Nanobody design against ComE operon protein 2

A lysine projects from a helix of the bacterial ComE operon protein 2, flanked by exposed hydrophobic side chains and close to a stretch of strand. This is the surface on which the starting nanobody (VHH) sits. Every structure and effect described here comes from prediction rather than measurement, and real binding may differ.

The target sequence, possibly one domain of the protein: MERISWNQYFMAQSHLLALRSTCERLAVGATIVRDKRIIAGGYNGSIAGDVHCADVGCYVIDHHCVRTIHAEMNAILQCAKFGAPTADAEIYVTHFPCLHCCKAIIQAGIRTVYYAKRL

The starting nanobody: EVKLVESGGGLVQPGGSLRLSCAASGSLADFYLVGWYRQTPGKQRDLVADIASDGTTDYGDSVKGRFTISRDNTKNTVYLQMNSLKPEDTAVYYCYGFEYKGRIYWGQGTQVTVSS

Co-folded model of the target and the binder:
């Protein structure tokens, strides 16, 4: 068996994170990478201390679940909380980011988005 | 690899107008989101305006109502019409694009100076 590529490796980590998602509509995982090191990860889920969609169902406004924070945003916020710079980093996401998350990724100075599936 | 090249910057008096252009070397249709940021010395880049592939626009609060963004996929060019310019609009204006393939591109920047 040949060594998997870096892209395959980091995308696999994002798929593992997606398995922790609490959203019933779509499980998404994201991994932020700098210099071949994982500096943050996230999955879409409710904020800490709130109820989860898996326990009470999704709260949908305008065809979106508004109870959860997106995986990409959770990963960026982890960097902010723990002091890891996002400038020039890469992000691996299981699904193409929504417009709001695309803007956050740009604002965070992330250079490249890798995704596995387009919605 | 795509390059984004800005043009149309320069010196203008307060109350004047400028139109910035951002030419893409590839197909602009390959971009999900294109737009403009600006930066003054010692400050972070701030959103000026952007436009998504479905035509959805967003503007920074300080330029809303004065600036208009548009895109022309047949000319592979993004435009920023800047009206009622103020000294506070003085900055280097950077074109950017978020490609559907996930790459994020930045132009080299064009200087806009608003001064009497």
């Amino acid at each position: 068996m040949e060594r998997i590529s870096w892209n395959q490796y980091f995308m696999a980590q994002s798929h593992l994170l997606a398995l922790r998602s609490t959203c019933e509509r779509l499980a998404v995982g994201a991994t932020i990478v700098r210099d071949k090191r994982i500096i943050a990860g996230g999955y879409n889920g409710s904020i800490a201390g709130d109820v989860h969609c898996a326990d009470v169902g999704c709260y949908v406004i305008d065809h979106h679940c508004v109870r959860t924070i997106h995986a990409e945003m959770n990963a960026i916020l982890q960097c902010a909380k723990f002091g890891a710079p996002t400038a020039d980093a890469e992000i691996y996401v299981t699904h193409f980011p929504c417009l709001h998350c695309c803007k956050a990724i740009i604002q965070a100075g992330i250079r490249t988005v890798y995704y596995a599936k387009r919605l | 690899e795509v390059k984004l090249v800005e043009s149309g910057g320069g010196l203008v008096q307060p109350g004047g107008s400028l139109r910035l252009s951002c030419a893409a070397s590839g197909s602009l249709a390959d971009f999900y989101l294109v737009g403009w940021y600006r930066q003054t010395p010692g400050k972070q880049r701030d959103l000026v305006a952007d436009i998504a592939s479905d035509g959805t626009t967003d503007y920074g609060d300080s330029v809303k109502g004065r600036f208009t963004i548009s895109r022309d996929n047949t000319k592979n060019t993004v435009y920023l019409q800047m009206n009622s310019l103020k000294p506070e609009d003085t900055a280097v204006y950077y074109c950017y694009g978020f490609e559907y393939k996930g790459r994020i591109y930045w132009g080299q920047g064009t200087q806009v100076t608003v001064s009497s």

Numbering runs sequentially along each chain, not by an antibody scheme. That lysine is the target's Lys103, and it forms salt bridges with the nanobody's CDR2 residues Asp50 and Asp58. Nearby, the target's Phe96, Leu99, Cys102 and Ile106 meet side chains from CDR1, CDR2, CDR3 and the framework, while the CDR3 backbone hydrogen-bonds to the target's Arg111, Val113 and Tyr115. Each variant is made from, and compared with, the template, meaning the best design so far. All swaps are in the nanobody.

1. D50Y, Y100L and I104V together give a far poorer predicted binder. The variant has no reliable placement, so only the old contacts can guide us. Tyrosine at CDR2 position 50 cannot keep the salt bridge to the target's Lys103. In CDR3, leucine replaces a ring lying against the target's Phe96 and Arg118, and valine shortens a side chain resting on its Arg111. Any of these could be responsible.

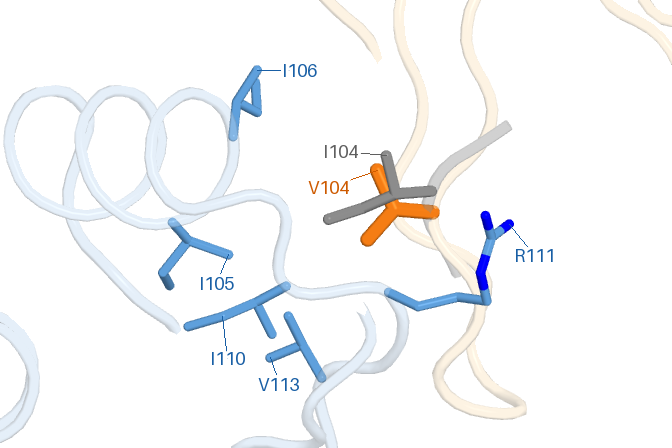
The I104V swap near the target's Ile106, Arg111 and Val113, with the old side chain gray, the new one orange and target residues blue. Dashes in these pictures mark polar contacts in a single prediction; only those that persist from model to model count as bonds in the text.

2. Y96D with K101R, both in CDR3, is strongly disfavored by the calculation, and the complex becomes uncertain. The nanobody's Tyr96 lies against the target's Ile106, whereas its Lys101 only grazes the target's Val113 and Tyr115. Putting a carboxylate beside a hydrophobic side chain seems the harsher change, but the swaps are not separated.

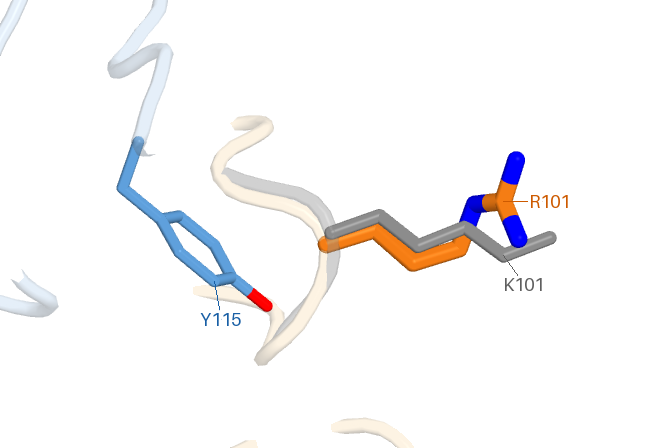
The K101R swap, shown with the target's Tyr115.

3. A52V, in CDR2, makes a better predicted binder and becomes the template. Alanine already touches the target's Leu99, and valine keeps that contact with a larger nonpolar surface, which plausibly fills the space better. There are small shifts elsewhere: the nanobody's Ile104 now reaches the target's Ile106, and its Leu33 loses touch with the target's Lys103.

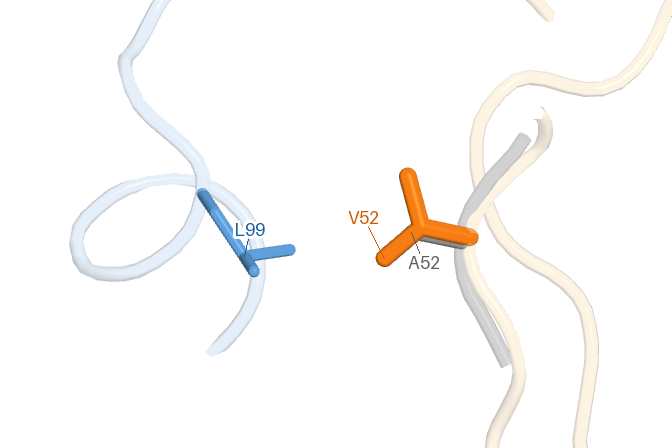
The A52V swap beside the target's Leu99.

4. Combining L28S, F98W and Y100R yields a much poorer predicted binder, with no dependable binding geometry. CDR1 Leu28 has no steady contact to lose. In CDR3, tryptophan enlarges the Phe98 ring that lies among the target's Phe96, Cys102 and Val113, and arginine at 100 brings positive charge toward the target's Arg118. Crowding and repulsion are both possible.

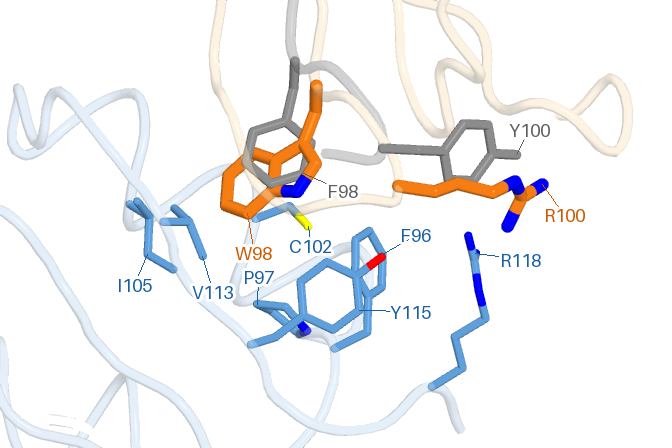
The F98W and Y100R swaps, with target residues including Phe96, Cys102, Val113 and Arg118.

5. F98W on its own is heavily disfavored by the calculation. The model can no longer settle the nanobody on the target, so this swap would have been enough to spoil the previous variant. Tryptophan is still aromatic and largely nonpolar, which points to size or shape: the space bounded by the target's Phe96, Cys102 and Val113 probably cannot take an indole.

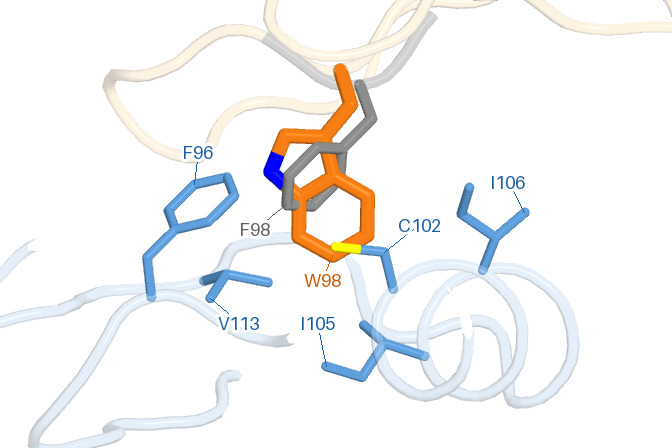
The F98W swap among the target's Phe96, Cys102, Ile106 and Val113.

6. With D50N and R103L, the nanobody is a far poorer predicted binder. Its position on the target is no longer well defined. Asparagine keeps roughly the shape of Asp50 but lacks the charge that pairs with the target's Lys103, while CDR3 Arg103 only brushes the target's Arg111 and Thr112. The missing charge is the natural suspect, though Arg103 might matter to the loop itself.

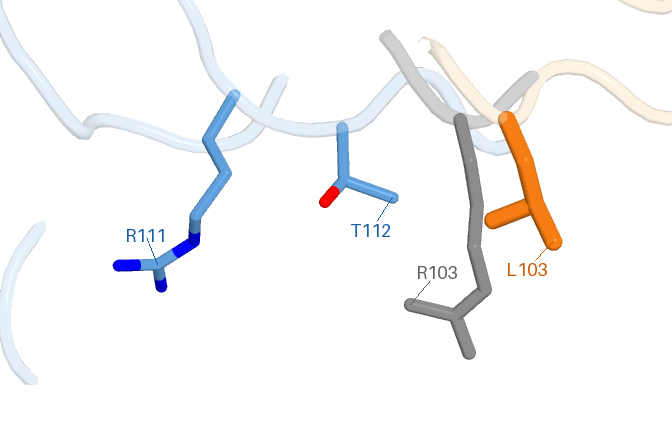
The R103L swap near the target's Arg111 and Thr112.

7. The calculation strongly disfavors V52F, Y96I and Y100V in combination, and offers no trustworthy complex. Phenylalanine puts a much larger group where valine meets the target's Leu99. The other swaps replace CDR3 rings, lying against the target's Ile106 and Arg118 respectively, with short branched side chains. The contact surface is reshaped in several places, and no single cause stands out.

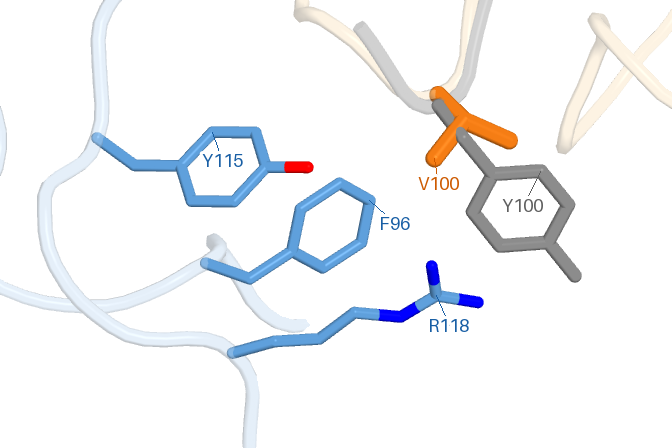
The Y100V swap, with the variant laid onto the earlier design's pose, near the target's Phe96, Tyr115 and Arg118.

8. Y32R paired with I104L is a much poorer predicted binder, without a credible docking arrangement. CDR1 Tyr32 spreads over the target's Phe96, Leu99 and Cys102, a nonpolar patch that should suit a ring better than a charged guanidinium. Leucine at 104 is a gentler change, but it moves the branch point of a side chain fitted against the target's Ile106 and Arg111.

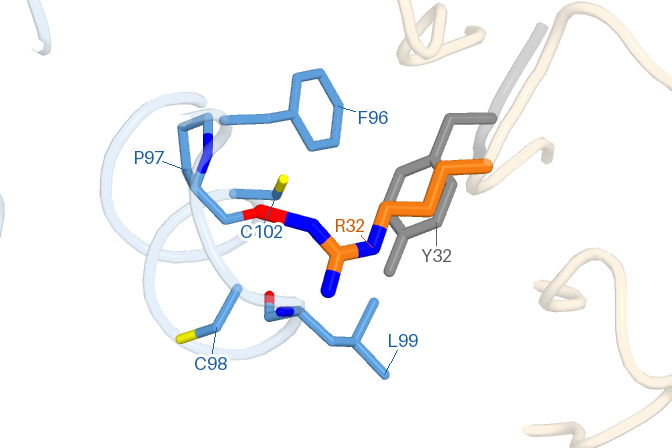
The Y32R swap facing the target's Phe96, Leu99 and Cys102.

9. The neighboring CDR1 swaps Y32K and L33Y are sharply disfavored by the calculation. Again the complex is unresolved. Lysine brings charge to the nonpolar patch that Tyr32 covers, and tyrosine adds bulk where Leu33 meets the target's Leu99. This and the previous variant hint that a cation is unwelcome at 32, although neither tests it alone.

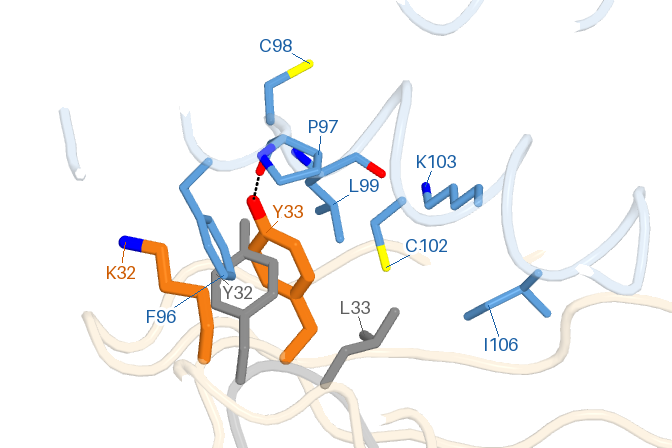
The L33Y and Y32K swaps, with target residues including Phe96, Leu99, Cys102 and Lys103.

10. A29L with Y100E is favored by the calculation, and both swaps pass into the template. CDR1 position 29 makes no steady target contact before or after. At CDR3 position 100, the backbone hydrogen bond to the target's Tyr115 survives, and the ring's contact with the target's Arg118 gives way to a salt bridge. That charge pairing is the likely source of the gain, although an indirect contribution from Leu29 cannot be excluded.

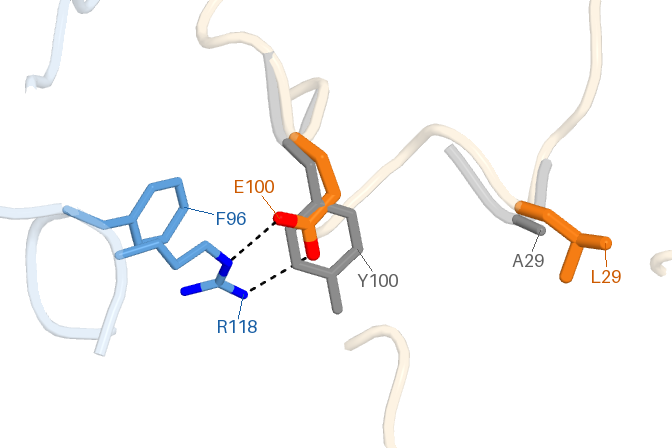
The Y100E and A29L swaps, shown with the target's Phe96 and Arg118.

11. L33N, F98Y and G102A make a far poorer predicted binder, one the model cannot place with confidence. Asparagine puts a polar amide where leucine meets the target's Leu99. Tyrosine adds a hydroxyl to the ring among the target's Phe96, Cys102, Ile106 and Val113. Alanine restricts the CDR3 backbone where Gly102 hydrogen-bonds to the main chain of the target's Val113. Each is small, and each alters an existing contact point.

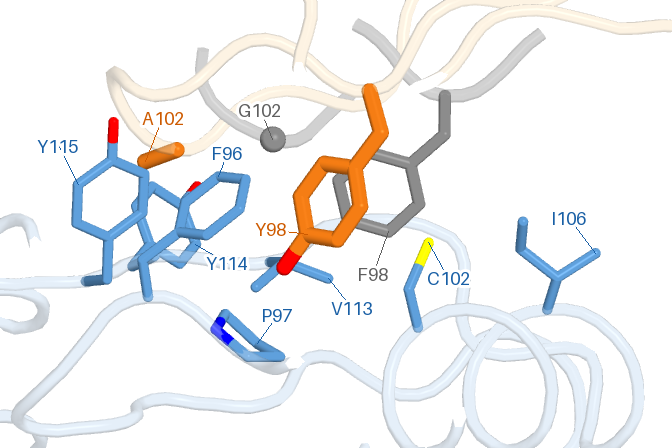
The F98Y and G102A swaps, with target residues including Phe96, Cys102, Ile106 and Val113.

12. E100T alone gives a poorer predicted binder. Threonine keeps the backbone hydrogen bond to the target's Tyr115, but the short, neutral side chain cannot form the salt bridge with the target's Arg118. Because nothing else is swapped, this is good evidence that the acidic side chain itself contributes. The template keeps glutamate.

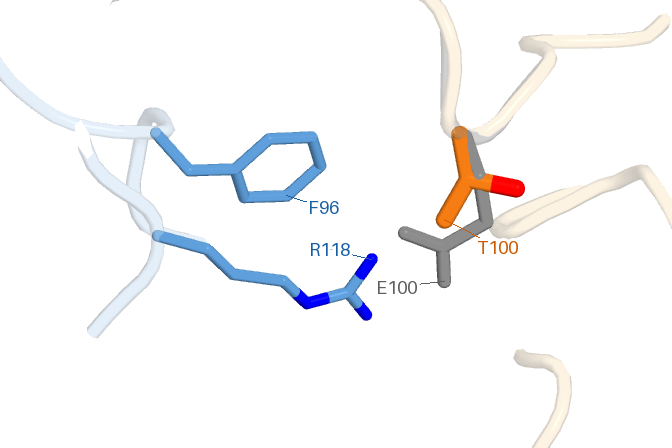
The E100T swap near the target's Phe96 and Arg118.

13. The CDR3 swaps Y96S, F98L and E100D produce a better predicted binder, and all three are carried forward. Aspartate retains both the salt bridge to the target's Arg118 and the backbone bond to its Tyr115. Otherwise the interface thins: Ser96 only skims the target's Ile106, Leu98 keeps just the target's Cys102 among the old ring's partners, and framework Tyr37 loses its hydrogen bond to the target's Gln107. The contacts do not explain the gain. Smaller side chains may let the loop seat more easily, but no swap can be credited individually.

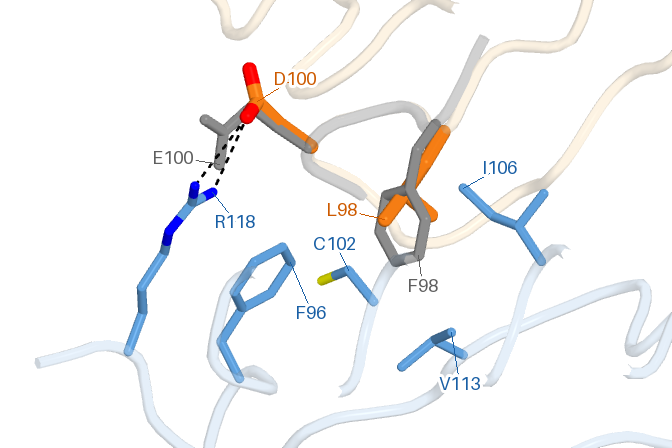
The F98L and E100D swaps, with the target's Phe96, Cys102, Ile106, Val113 and Arg118.

14. L98W, by itself, is strongly disfavored by the calculation. Leucine rests against the target's Cys102, and with tryptophan in its place no convincing complex forms. Shrinking the nearby nanobody residue 96 to serine has not rescued the indole. With phenylalanine and leucine both accommodated, a size limit at 98 is the simplest reading.

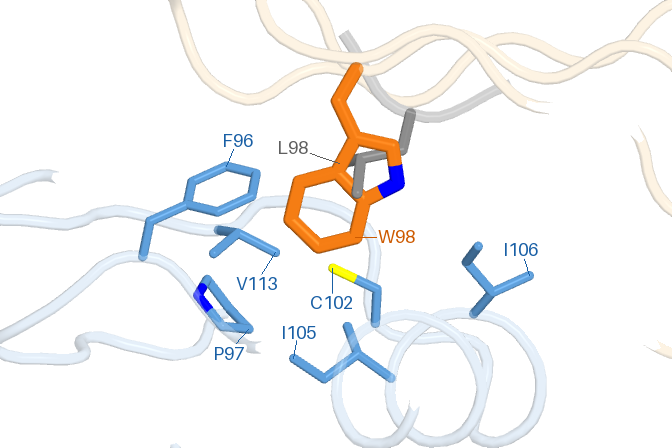
The L98W swap among the target's Phe96, Cys102, Ile106 and Val113.

15. D58S, G102K and R103A together leave a much poorer predicted binder, with an indeterminate pose. Serine at CDR2 position 58 gives up a salt bridge to the target's Lys103. Lysine replaces the glycine whose backbone pairs with the target's Val113, and alanine trims an arginine that hardly meets the target. The first two look more consequential, but cannot be told apart.

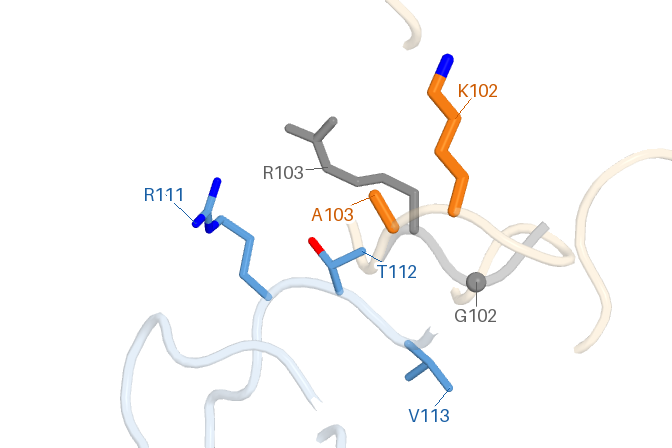
The G102K and R103A swaps beside the target's Arg111, Thr112 and Val113.

16. For G102V with R103D, the calculation is again strongly unfavorable and finds no secure placement. Both CDR2 aspartates remain this time, so the trouble seems to start in CDR3. Glycine can adopt backbone angles that branched valine resists, and the pairing with the target's Val113 may depend on them. Charge reversal at nanobody position 103 could also disturb the loop.

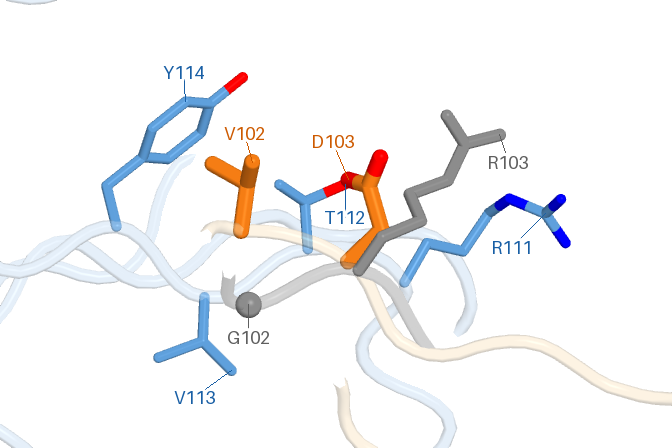
The G102V and R103D swaps along the target's Arg111, Thr112, Val113 and Tyr114.

17. Y32M plus G102K is a far poorer predicted binder, and its orientation on the target is unclear. Methionine is nonpolar, but offers no flat ring to the target's Phe96, Leu99 and Cys102. Lysine once more displaces the glycine opposite the target's Val113. Since the nanobody's Arg103 is untouched, changing that arginine cannot be the common cause in the variants that lose Gly102.

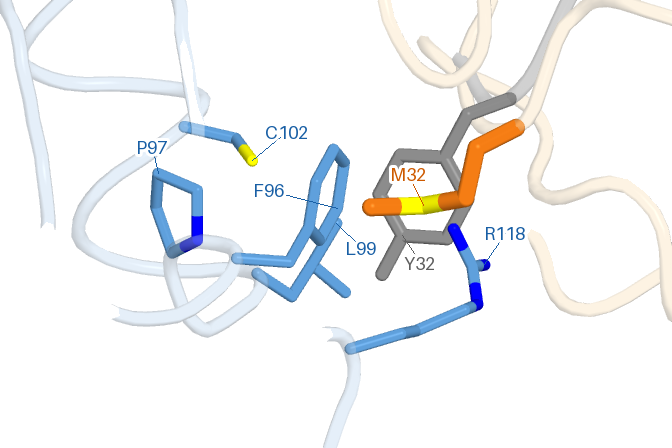
The Y32M swap, with target residues including Phe96, Leu99 and Cys102.

18. Together, D58Q, G102H and I104Y are heavily disfavored by the calculation, leaving no interpretable interface. Glutamine can hydrogen-bond but cannot supply the charge that Asp58 offers the target's Lys103. Histidine and tyrosine put rings at the CDR3 positions whose backbones pair with the target's Val113 and Arg111, and tyrosine may also fit poorly where isoleucine meets the target's Ile106.

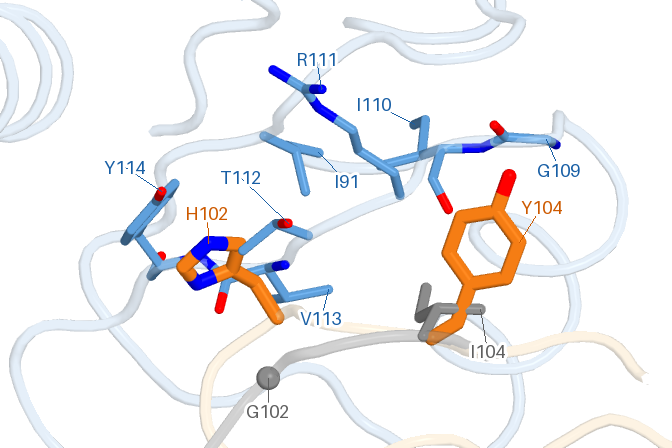
The I104Y and G102H swaps, with the variant laid onto the earlier design's pose, near the target's Ile110, Arg111, Thr112 and Val113.

19. D50P, G102S and R103S give a much poorer predicted binder that the model cannot position reliably. Proline removes a salt bridge to the target's Lys103 and may distort the nanobody's own backbone. The serines replace the glycine paired with the target's Val113 and the lightly engaged arginine next to it. Even a small residue at 102 may be costly, but proline alone could account for the result.

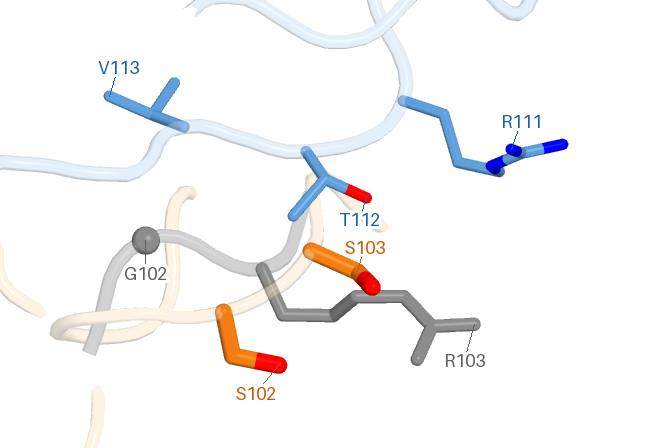
The G102S and R103S swaps near the target's Arg111, Thr112 and Val113.

The best design overall is variant 13, which differs from the start by A29L, A52V, Y96S, F98L and Y100D. It is a far better predicted binder than the starting nanobody, and its interface is modelled with confidence.

Its sequence: EVKLVESGGGLVQPGGSLRLSCAASGSLLDFYLVGWYRQTPGKQRDLVADIVSDGTTDYGDSVKGRFTISRDNTKNTVYLQMNSLKPEDTAVYYCSGLEDKGRIYWGQGTQVTVSS

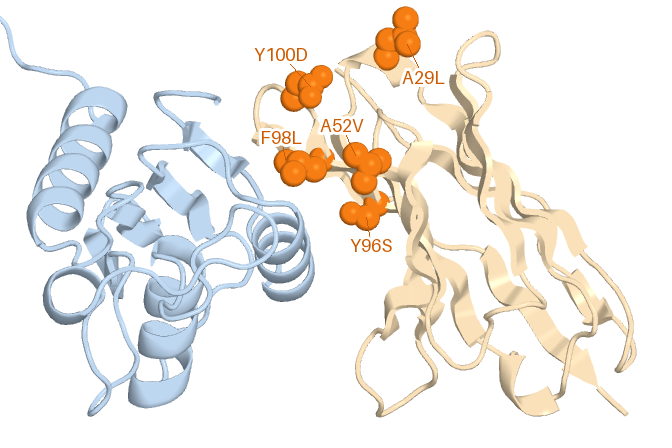
The whole final complex, with the target pale blue, the nanobody pale orange and the side chains that differ from the start as orange spheres.

The predictions favor a binder that covers this target's hydrophobic helix face with moderately sized side chains and answers its basic residues with acids. The best-supported choices are an acid at nanobody position 100, glutamate or aspartate, facing the target's Arg118; valine rather than alanine at 52, against the target's Leu99; and leucine or phenylalanine at 98, against the target's Cys102. Tryptophan at 98 is the clearest thing to avoid, and threonine at 100 is a smaller setback. Position 96 does not need a ring, since serine serves in the final design.

The predictions also favor keeping the nanobody's Asp50 and Asp58 on the target's Lys103, its Tyr32 and Leu33 on the patch around the target's Leu99, and its Gly102 and Ile104 where CDR3 pairs with the backbone of the target's Val113 and Arg111. Every variant that alters one of these is strongly disfavored, though always with other swaps present, so their individual importance is inferred. The framework, never varied, completes the predicted interface: Tyr37 and Trp106 lie against the target's Ile106, Tyr37 also touches the target's Gln107, and Arg45 makes a backbone hydrogen bond with that glutamine.